# Shaping a nanobody against the Doc toxin

The target, Doc toxin (death on curing protein) from Bacteroidota: MAIKIFWTDFAKKELKKIFDYYKVKAGYKVSIKLITNIIESTEILIFQLDIGQKEELLLDRIQNFRYLVYKNYKIIYWYNKEKNRIEISDVFDARQNPIKIKRRK

The starting nanobody: EVQLVESGGGLVQPGGSLTLSCAASGSTSSIGSMAWYRQAPGKKRELVAGISRRGIPYYADSVKGRFTISRDNAKNSVYLQMNSLRAEDTAVYYCAVTLYSYSSAIHWGQGTLVTVSS

The predicted pose of the binder on its target:
């Protein structure tokens, strides 16, 4: 059975925040390229879903969150066995206080 | 349906180099990401390197700095340049692709043997 990548509403909202910020700071083309690259960096997960590192600040969560890194961003994901899909749960700017990663349930 | 044909394997001395090639044919308009896996005897197949449609690469830690993945979308081909080869790189290397439009199912090639030995 094929595994799909699913972006949660929270993760999509975080992408939009990043897009809006860089559209102002660097222009539309730069912002679109950044967002597209973040999305494409997750495609490797279809080849191997456990390739990301365990997110140690979320070890208390039942999902067993992992992350990939693209530039300054941690892309938080987990494998939803019930729905047979990889869920992208957050795009977290690693330059902020790491504790803020817990803001999302 | 997509067919994948690997080439470029062979016998090479430690420290040597090889380039693996994989050409996709058939229904290639929906090819997404492409990757190389390897399987040594008695071990599980492992991801070596991957590359997105737009060229975002990934490398396993064991090959970073020694291997380079690239793709040519016009030829529906993916390449693995392997430098500074070591005995532990000996394996059957498999090309893999995802299809973007319908599902994320992985399609596999038949494999090409790389032997690193004195």
């Amino acid at each position: 059975m094929a595994i799909k990548i699913f972006w949660t509403d929270f993760a999509k909202k975080e992408l939009k925040k990043i897009f809006d910020y860089y559209k102002v700071k660097a222009g539309y083309k730069v912002s679109i390229k950044l967002i597209t690259n973040i999305i494409e960096s997750t495609e490797i997960l279809i080849f191997q879903l456990d390739i990301g590192q365990k997110e140690e600040l979320l070890l208390d969560r039942i999902q067993n969150f992992r992350y990939l890194v693209y530039k300054n961003y941690k892309i938080i994901y987990w494998y939803n066995k019930e729905k047979n899909r990889i869920e992208i749960s957050d795009v977290f700017d690693a330059r902020q206080n790491p504790i803020k990663i817990k803001r999302r349930k | 349906e997509v067919q994948l044909v690997e080439s470029g394997g062979g016998l090479v001395q430690p420290g040597g180099s090889l380039t693996l090639s994989c050409a996709a044919s058939g229904s290639t308009s929906s090819i997404g990401s492409m990757a190389w896996y390897r399987q040594a005897p008695g071990k599980k197949r492992e991801l070596v390197a991957g590359i997105s449609r737009r060229g975002i690469p990934y490398y396993a830690d064991s090959v970073k700095g020694r291997f380079t993945i690239s793709r040519d979308n016009a030829k529906n081909s993916v390449y693995l340049q392997m430098n500074s080869l070591r005995a532990e790189d000996t394996a059957v290397y498999y090309c893999a692709v995802t299809l973007y439009s319908y599902s994320s199912a992985i399609h596999w090639g038949q494999g090409t043997l790389v032997t690193v030995s004195s």

The site is a largely helical face of the target, with acidic Glu40 and Glu43 beside hydrophobic Ile44, Ile46 and Phe47. The binder meets it with its three variable loops, CDR1 to CDR3, and part of its framework. Numbering is sequential along each chain, not by an antibody scheme.

All structures and outcomes here are inferred by computation, not measured. Each round alters the best design so far, the incumbent.

## Round 1: S104N

Problem: The binder's Ser104, in CDR3, hydrogen-bonds to the backbone of target Ile3. Does S104N make a better or a worse predicted binder?

Solution: A better one, and it becomes the incumbent. Asn104 rests against target Ile46, while the Ile3 bond and one from binder Arg54 to target Asn37 disappear. The slightly longer side chain may fit this edge more snugly.

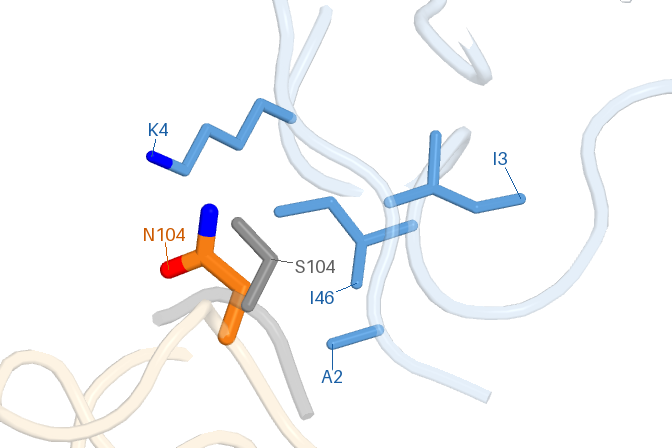
S104N beside target Ala2, Ile3, Lys4 and Ile46, with the old side chain gray, the new one orange and target residues blue. These views use one predicted model apiece and draw its polar contacts as dashes; the description keeps to bonds found in a majority of the models.

## Round 2: A35W and T98M

Problem: Binder Ala35 in CDR1 touches target Phe47, and Thr98 in CDR3 touches target Ile46 and Phe47. Would A35W with T98M help or hurt the modelled interaction?

Solution: Hurt, badly, and the incumbent stays. The binder can no longer be placed reliably. Tryptophan probably crowds Phe47, though methionine may share the blame.

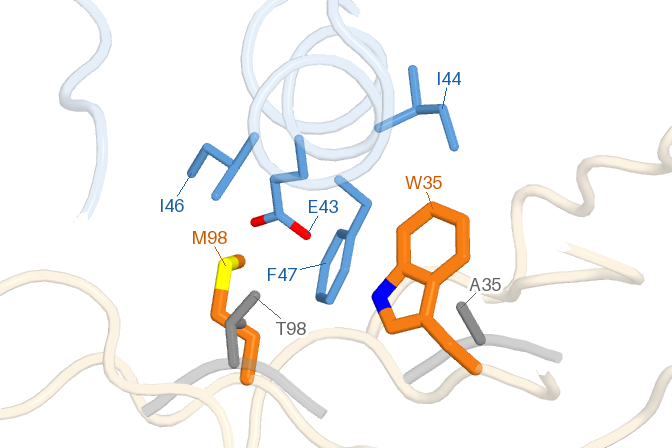
A35W and T98M near target Glu43, Ile44, Ile46 and Phe47.

## Round 3: T98I and Y100R

Problem: In CDR3, Thr98 meets target Ile46 and Phe47, while Tyr100 has no consistent partner. Do T98I and Y100R compromise predicted recognition?

Solution: No, it improves, and both are kept. Ile98 retains those contacts and adds target Glu43, and Arg100 forms salt bridges with target Glu40 and Glu43, as binder Arg54 loses its bridge to Glu40. Hydrophobic fit and charge pairing could both contribute.

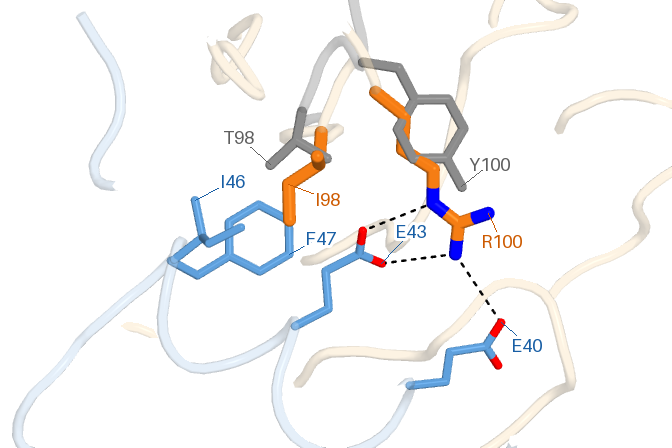
T98I and Y100R with target Glu40, Glu43, Ile46 and Phe47.

## Round 4: I98K

Problem: Binder Ile98 lies against target Glu43, Ile46 and Phe47. So if we introduce I98K, does predicted binding go down?

Solution: Yes, it drops sharply, so Ile98 stays. Lys98 still touches Ile46 and Phe47 but makes no salt bridge with Glu43, probably leaving an unpaired charge in hydrophobic surroundings.

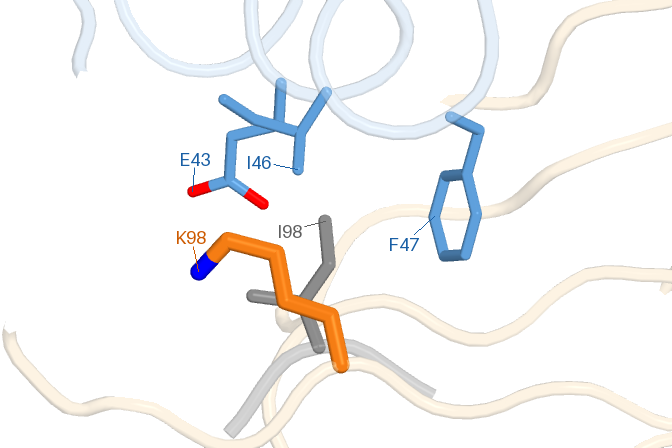
I98K beside target Glu43, Ile46 and Phe47.

## Round 5: N104L

Problem: Binder Asn104 touches target Ile46. Does N104L improve computed binding?

Solution: No, it makes it far worse, and Asn104 remains. Leu104 reaches target Ile5 as well as Ile46, but binder Ser52 loses its hold on target Glu40. The extra hydrophobic contact may pull the rest of the interface out of line.

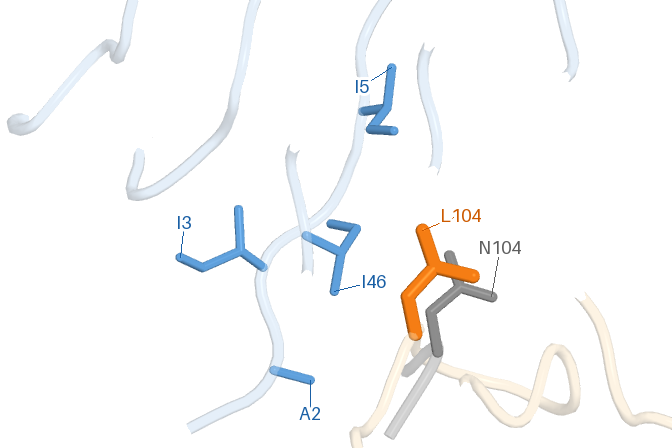
N104L among target Ala2, Ile3, Ile5 and Ile46.

## Round 6: R54S

Problem: Arg54 in CDR2 lies along target Thr36 and Glu40, hydrogen-bonding to target Asn37 and, through its backbone, to Glu40. Is R54S predicted to bind better, worse or the same?

Solution: Better, giving a new incumbent. Ser54 keeps both bonds and adds a side-chain bond to Glu40. A short hydroxyl donor seems well suited here, with binder Arg100 already pairing that acid's charge.

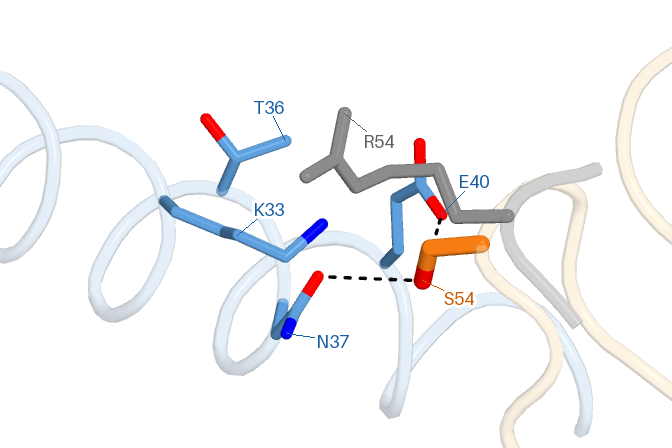
R54S with target Lys33, Thr36, Asn37 and Glu40.

## Round 7: R53K

Problem: Arg53 in CDR2 only grazes target Glu40. Should we expect a better or a worse binder from R53K?

Solution: Neither; it stays comparable, and Arg53 is retained. Lys53 also just brushes Glu40, so one long, positive side chain apparently serves as well as another.

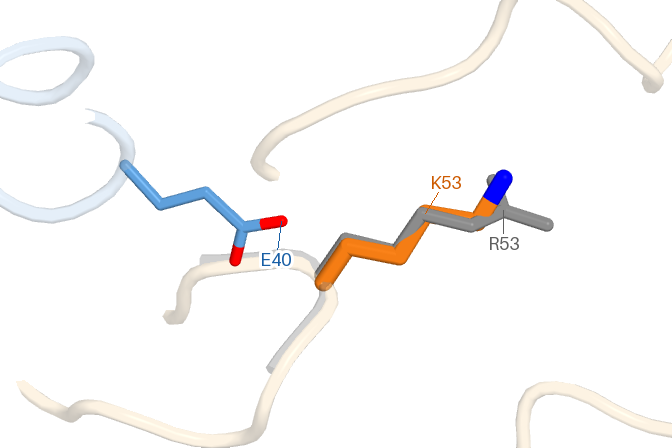
R53K next to target Glu40.

## Round 8: N104P

Problem: Binder Asn104 still leans on target Ile46. Would N104P help or hurt the predicted interaction?

Solution: Neither, really, and the incumbent stands. Pro104 trades Ile46 for contact with target Lys4 and a backbone hydrogen bond with target Ala2. Gains and losses plausibly cancel.

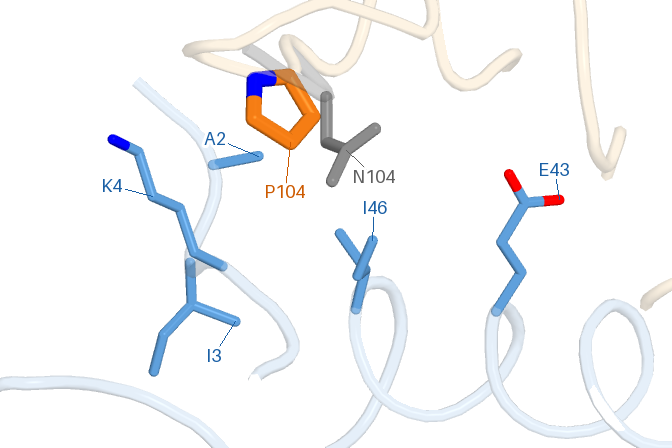
N104P near target Ala2, Ile3, Lys4 and Ile46.

## Round 9: I98P and R100S

Problem: Binder Ile98 contacts target Glu43, Ile46 and Phe47, and binder Arg100 bridges target Glu40 and Glu43. Do I98P and R100S compromise modelled recognition?

Solution: Yes, severely, and neither is kept. Pro98 loses Glu43, Ser100 finds no regular partner, and binder Ser33 loosens its grip on Glu43. Lost salt bridges and a loop constrained by proline are both plausible causes.

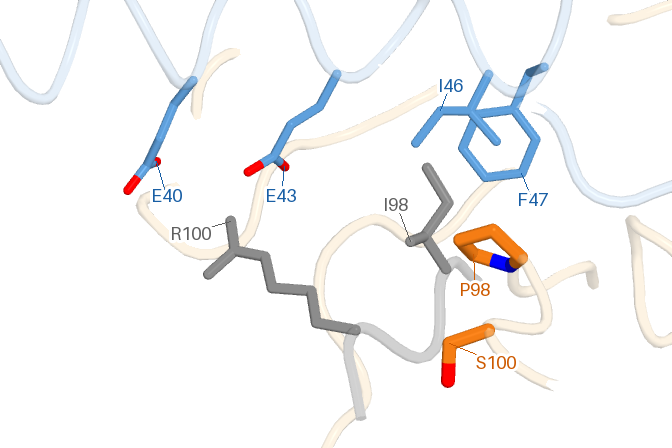
I98P and R100S with target Glu40, Glu43, Ile46 and Phe47.

## Round 10: I56V and A105E

Problem: Ile56 in CDR2 touches target Asn37, Ser41 and Tyr70, while Ala105 in CDR3 makes no lasting contact. If we introduce I56V and A105E, does predicted binding fall?

Solution: No, it rises, and both join the incumbent. Val56 touches the same three residues and Glu105 gains no partner, so the contacts explain neither the gain nor which substitution supplies it.

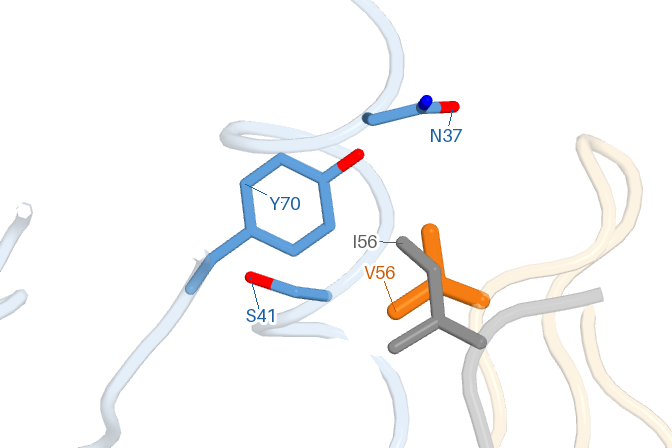
I56V beside target Asn37, Ser41 and Tyr70.

## Round 11: R100Y

Problem: Binder Arg100 pairs with target Glu40 and Glu43. Does restoring tyrosine through R100Y improve predicted binding?

Solution: No, it makes it worse, and Arg100 stays. Tyr100 touches and hydrogen-bonds to Glu43 alone. This reversal isolates arginine's value, which likely comes from engaging two acids with one positive group.

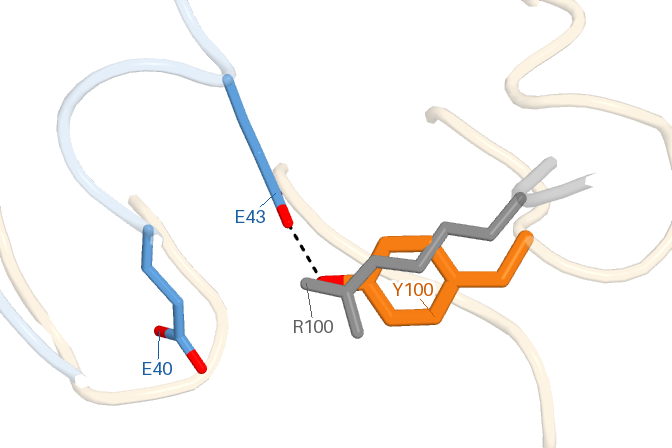
R100Y facing target Glu40 and Glu43.

## Round 12: G50N and Y102F

Problem: Gly50 in CDR2 skims target Ile44, and Tyr102 in CDR3 has no stable contact. With G50N and Y102F, is computed binding better, worse or the same?

Solution: Far worse, and both are dropped. Asn50 presses against target Ile44 and Phe47, Phe102 grazes target Lys4, and binder Ser52 loses its bond to target Glu40. A polar group wedged against the hydrophobic patch is the likelier cause, though it is not tested alone.

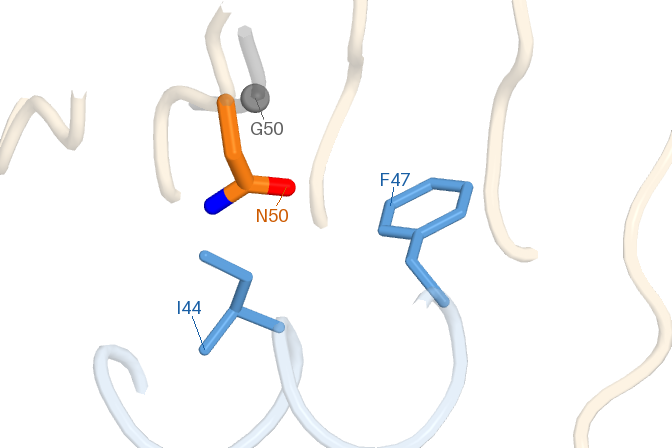
G50N beside target Ile44 and Phe47.

## Round 13: S54N and R100H

Problem: Binder Ser54 hydrogen-bonds to target Asn37 and Glu40, and binder Arg100 bridges target Glu40 and Glu43. Do S54N and R100H give a better or a worse predicted binder?

Solution: A worse one, so the incumbent holds. Asn54 preserves serine's bonds, but His100 replaces two salt bridges with contact and a hydrogen bond to Glu43. Histidine's mostly neutral ring may account for the loss.

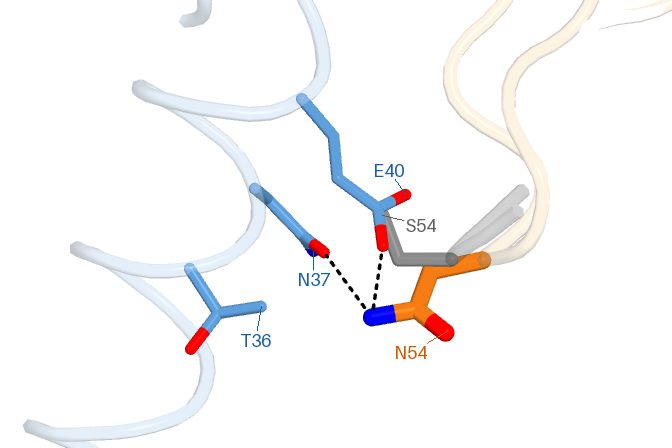
S54N with target Thr36, Asn37 and Glu40.

## Round 14: R100V and Y102W

Problem: Binder Arg100 holds both target glutamates, while binder Tyr102 lacks a regular partner. Would R100V with Y102W help or hurt the computed interaction?

Solution: Hurt, greatly, and neither is carried forward. Val100 meets target Ile39 and Glu40, and Trp102 meets target Trp7, Lys12, Leu15 and Ile39. The binder shifts, and its framework Tyr37 and Leu47 lose target Phe47 and Ile44 respectively. The new contacts apparently cannot replace those anchors and the salt bridges.

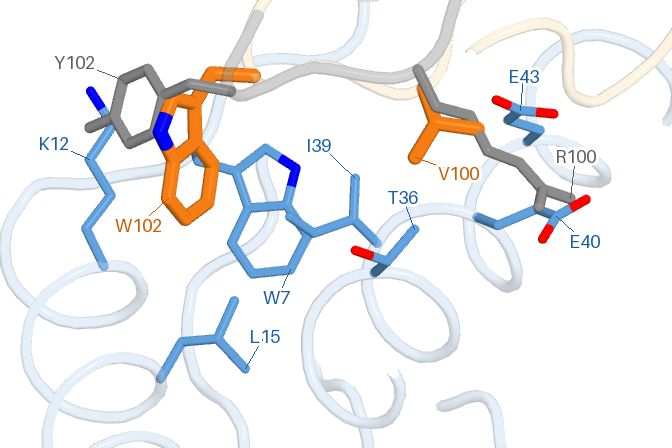
R100V and Y102W near target Trp7, Lys12, Leu15, Ile39 and Glu40, with the old binder laid onto the new pose.

## Round 15: R53K

Problem: Binder Arg53 now hydrogen-bonds through its backbone to target Glu40. Does R53K compromise predicted recognition in this setting?

Solution: No, it is essentially unaffected, and Arg53 stays. Lys53 preserves both the backbone bond and the charge, which may be all that is needed.

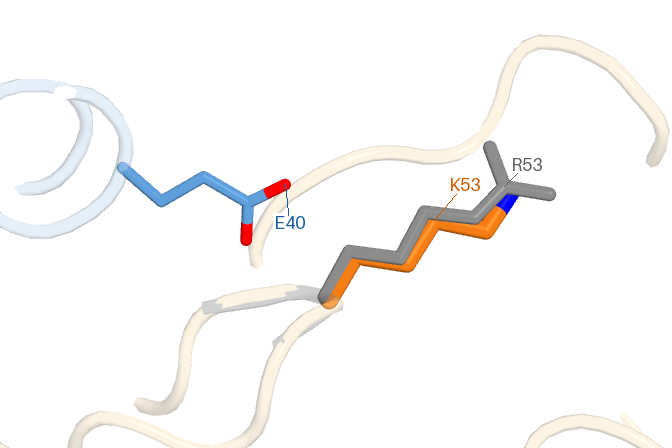
R53K beside target Glu40.

## Round 16: R53Y

Problem: Binder Arg53 makes that same backbone bond to target Glu40. So if we introduce R53Y, does modelled binding go down?

Solution: Yes, steeply, and the incumbent remains. Tyr53 keeps the bond, but binder Ser54 loses its bond to target Asn37, and binder Val56 parts from target Ser41. The bulky ring or the missing charge may unsettle CDR2.

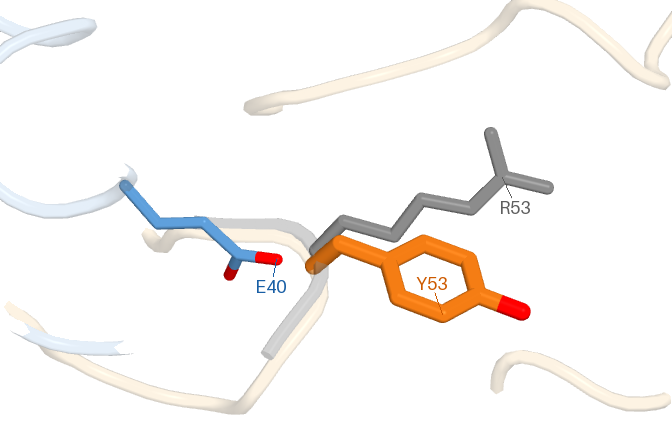
R53Y beside target Glu40.

## Round 17: Y102D and N104F

Problem: Binder Tyr102 has no settled contact, while binder Asn104 touches target Ile46 and now also bonds to the backbone of target Ile3. Do Y102D and N104F improve predicted binding?

Solution: No, they make it worse and are discarded. Asp102 brushes target Lys4. Phe104 makes a backbone bond with Ile3 and touches target Ile5, Glu43 and Ile46, but binder Ser52 and Arg53 lose their bonds to target Glu40. The resemblance to N104L suggests that bulk at 104 disturbs CDR2.

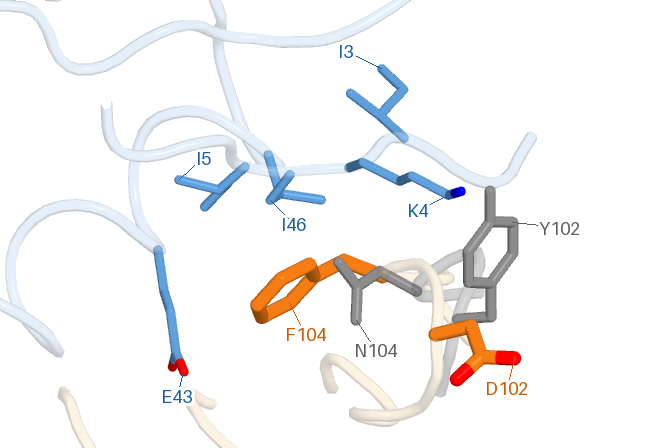
Y102D and N104F with target Ile3, Lys4, Ile5, Glu43 and Ile46.

## Round 18: S33R and N104I

Problem: Ser33 in CDR1 hydrogen-bonds to target Glu43 through both side chain and backbone, and binder Asn104 engages target Ile3 and Ile46. Is S33R with N104I expected to bind better, worse or the same?

Solution: Far worse, leaving the incumbent in place. No dependable bound arrangement emerges. Arginine may be too large for serine's space despite its complementary charge, and isoleucine may add its own penalty.

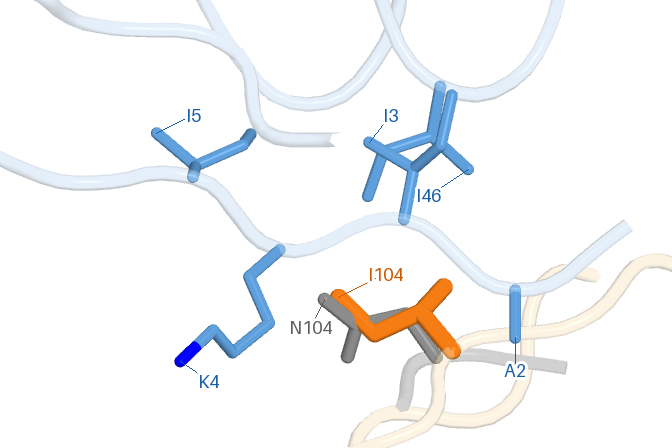
N104I near target Ile3, Ile5 and Ile46, with the variant laid onto the earlier design's pose.

## Round 19: S103D

Problem: Ser103 in CDR3 lightly brushes target Ala2 and Ile3. Does S103D make a better or a worse predicted binder?

Solution: Neither; it stays comparable, and Ser103 remains. Asp103 touches Ala2 and forms a salt bridge with target Lys4. At the rim of the interface, that pairing may only repay the cost of displacing water.

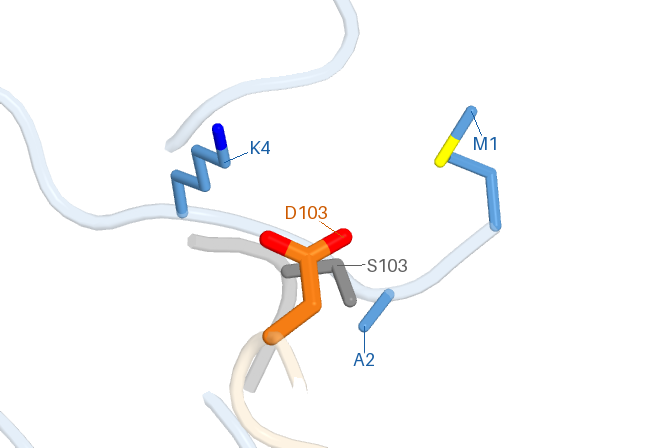
S103D with target Met1, Ala2 and Lys4.

## What the target wants

The best design comes from round 10 and carries R54S, I56V, T98I, Y100R, S104N and A105E. It is predicted to bind far better than the start, with a confidently modelled interface.

Its sequence: EVQLVESGGGLVQPGGSLTLSCAASGSTSSIGSMAWYRQAPGKKRELVAGISRSGVPYYADSVKGRFTISRDNAKNSVYLQMNSLRAEDTAVYYCAVILRSYSNEIHWGQGTLVTVSS

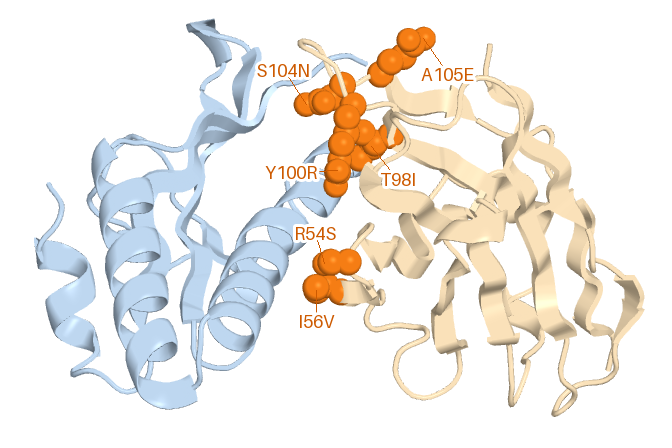
The whole final complex, with the target pale blue, the binder pale orange and side chains that differ from the start as orange spheres.

The predictions favor a close, uncharged cover for target Ile44, Ile46 and Phe47, supplied by binder Ala35, Tyr37, Leu47, Tyr58, Ile98 and Ile106. For target Glu40 and Glu43, they favor small hydrogen-bond donors at binder positions 33, 52 and 54, with arginine at 100 spanning both acids. Elsewhere on the binder, they favor arginine or lysine at 53 and compact asparagine or proline at 104. Val56 and Glu105 are supported only as a pair.

They disfavor lysine at binder position 98, tyrosine at 53, loss of Arg100 and bulky hydrophobic side chains at 104. Enlarging binder positions 33, 35 or 50 also looks risky, though that evidence comes from paired substitutions. Above all, the predictions favor preserving the contacts around target Glu40, Glu43 and Phe47 over collecting new ones at the edges.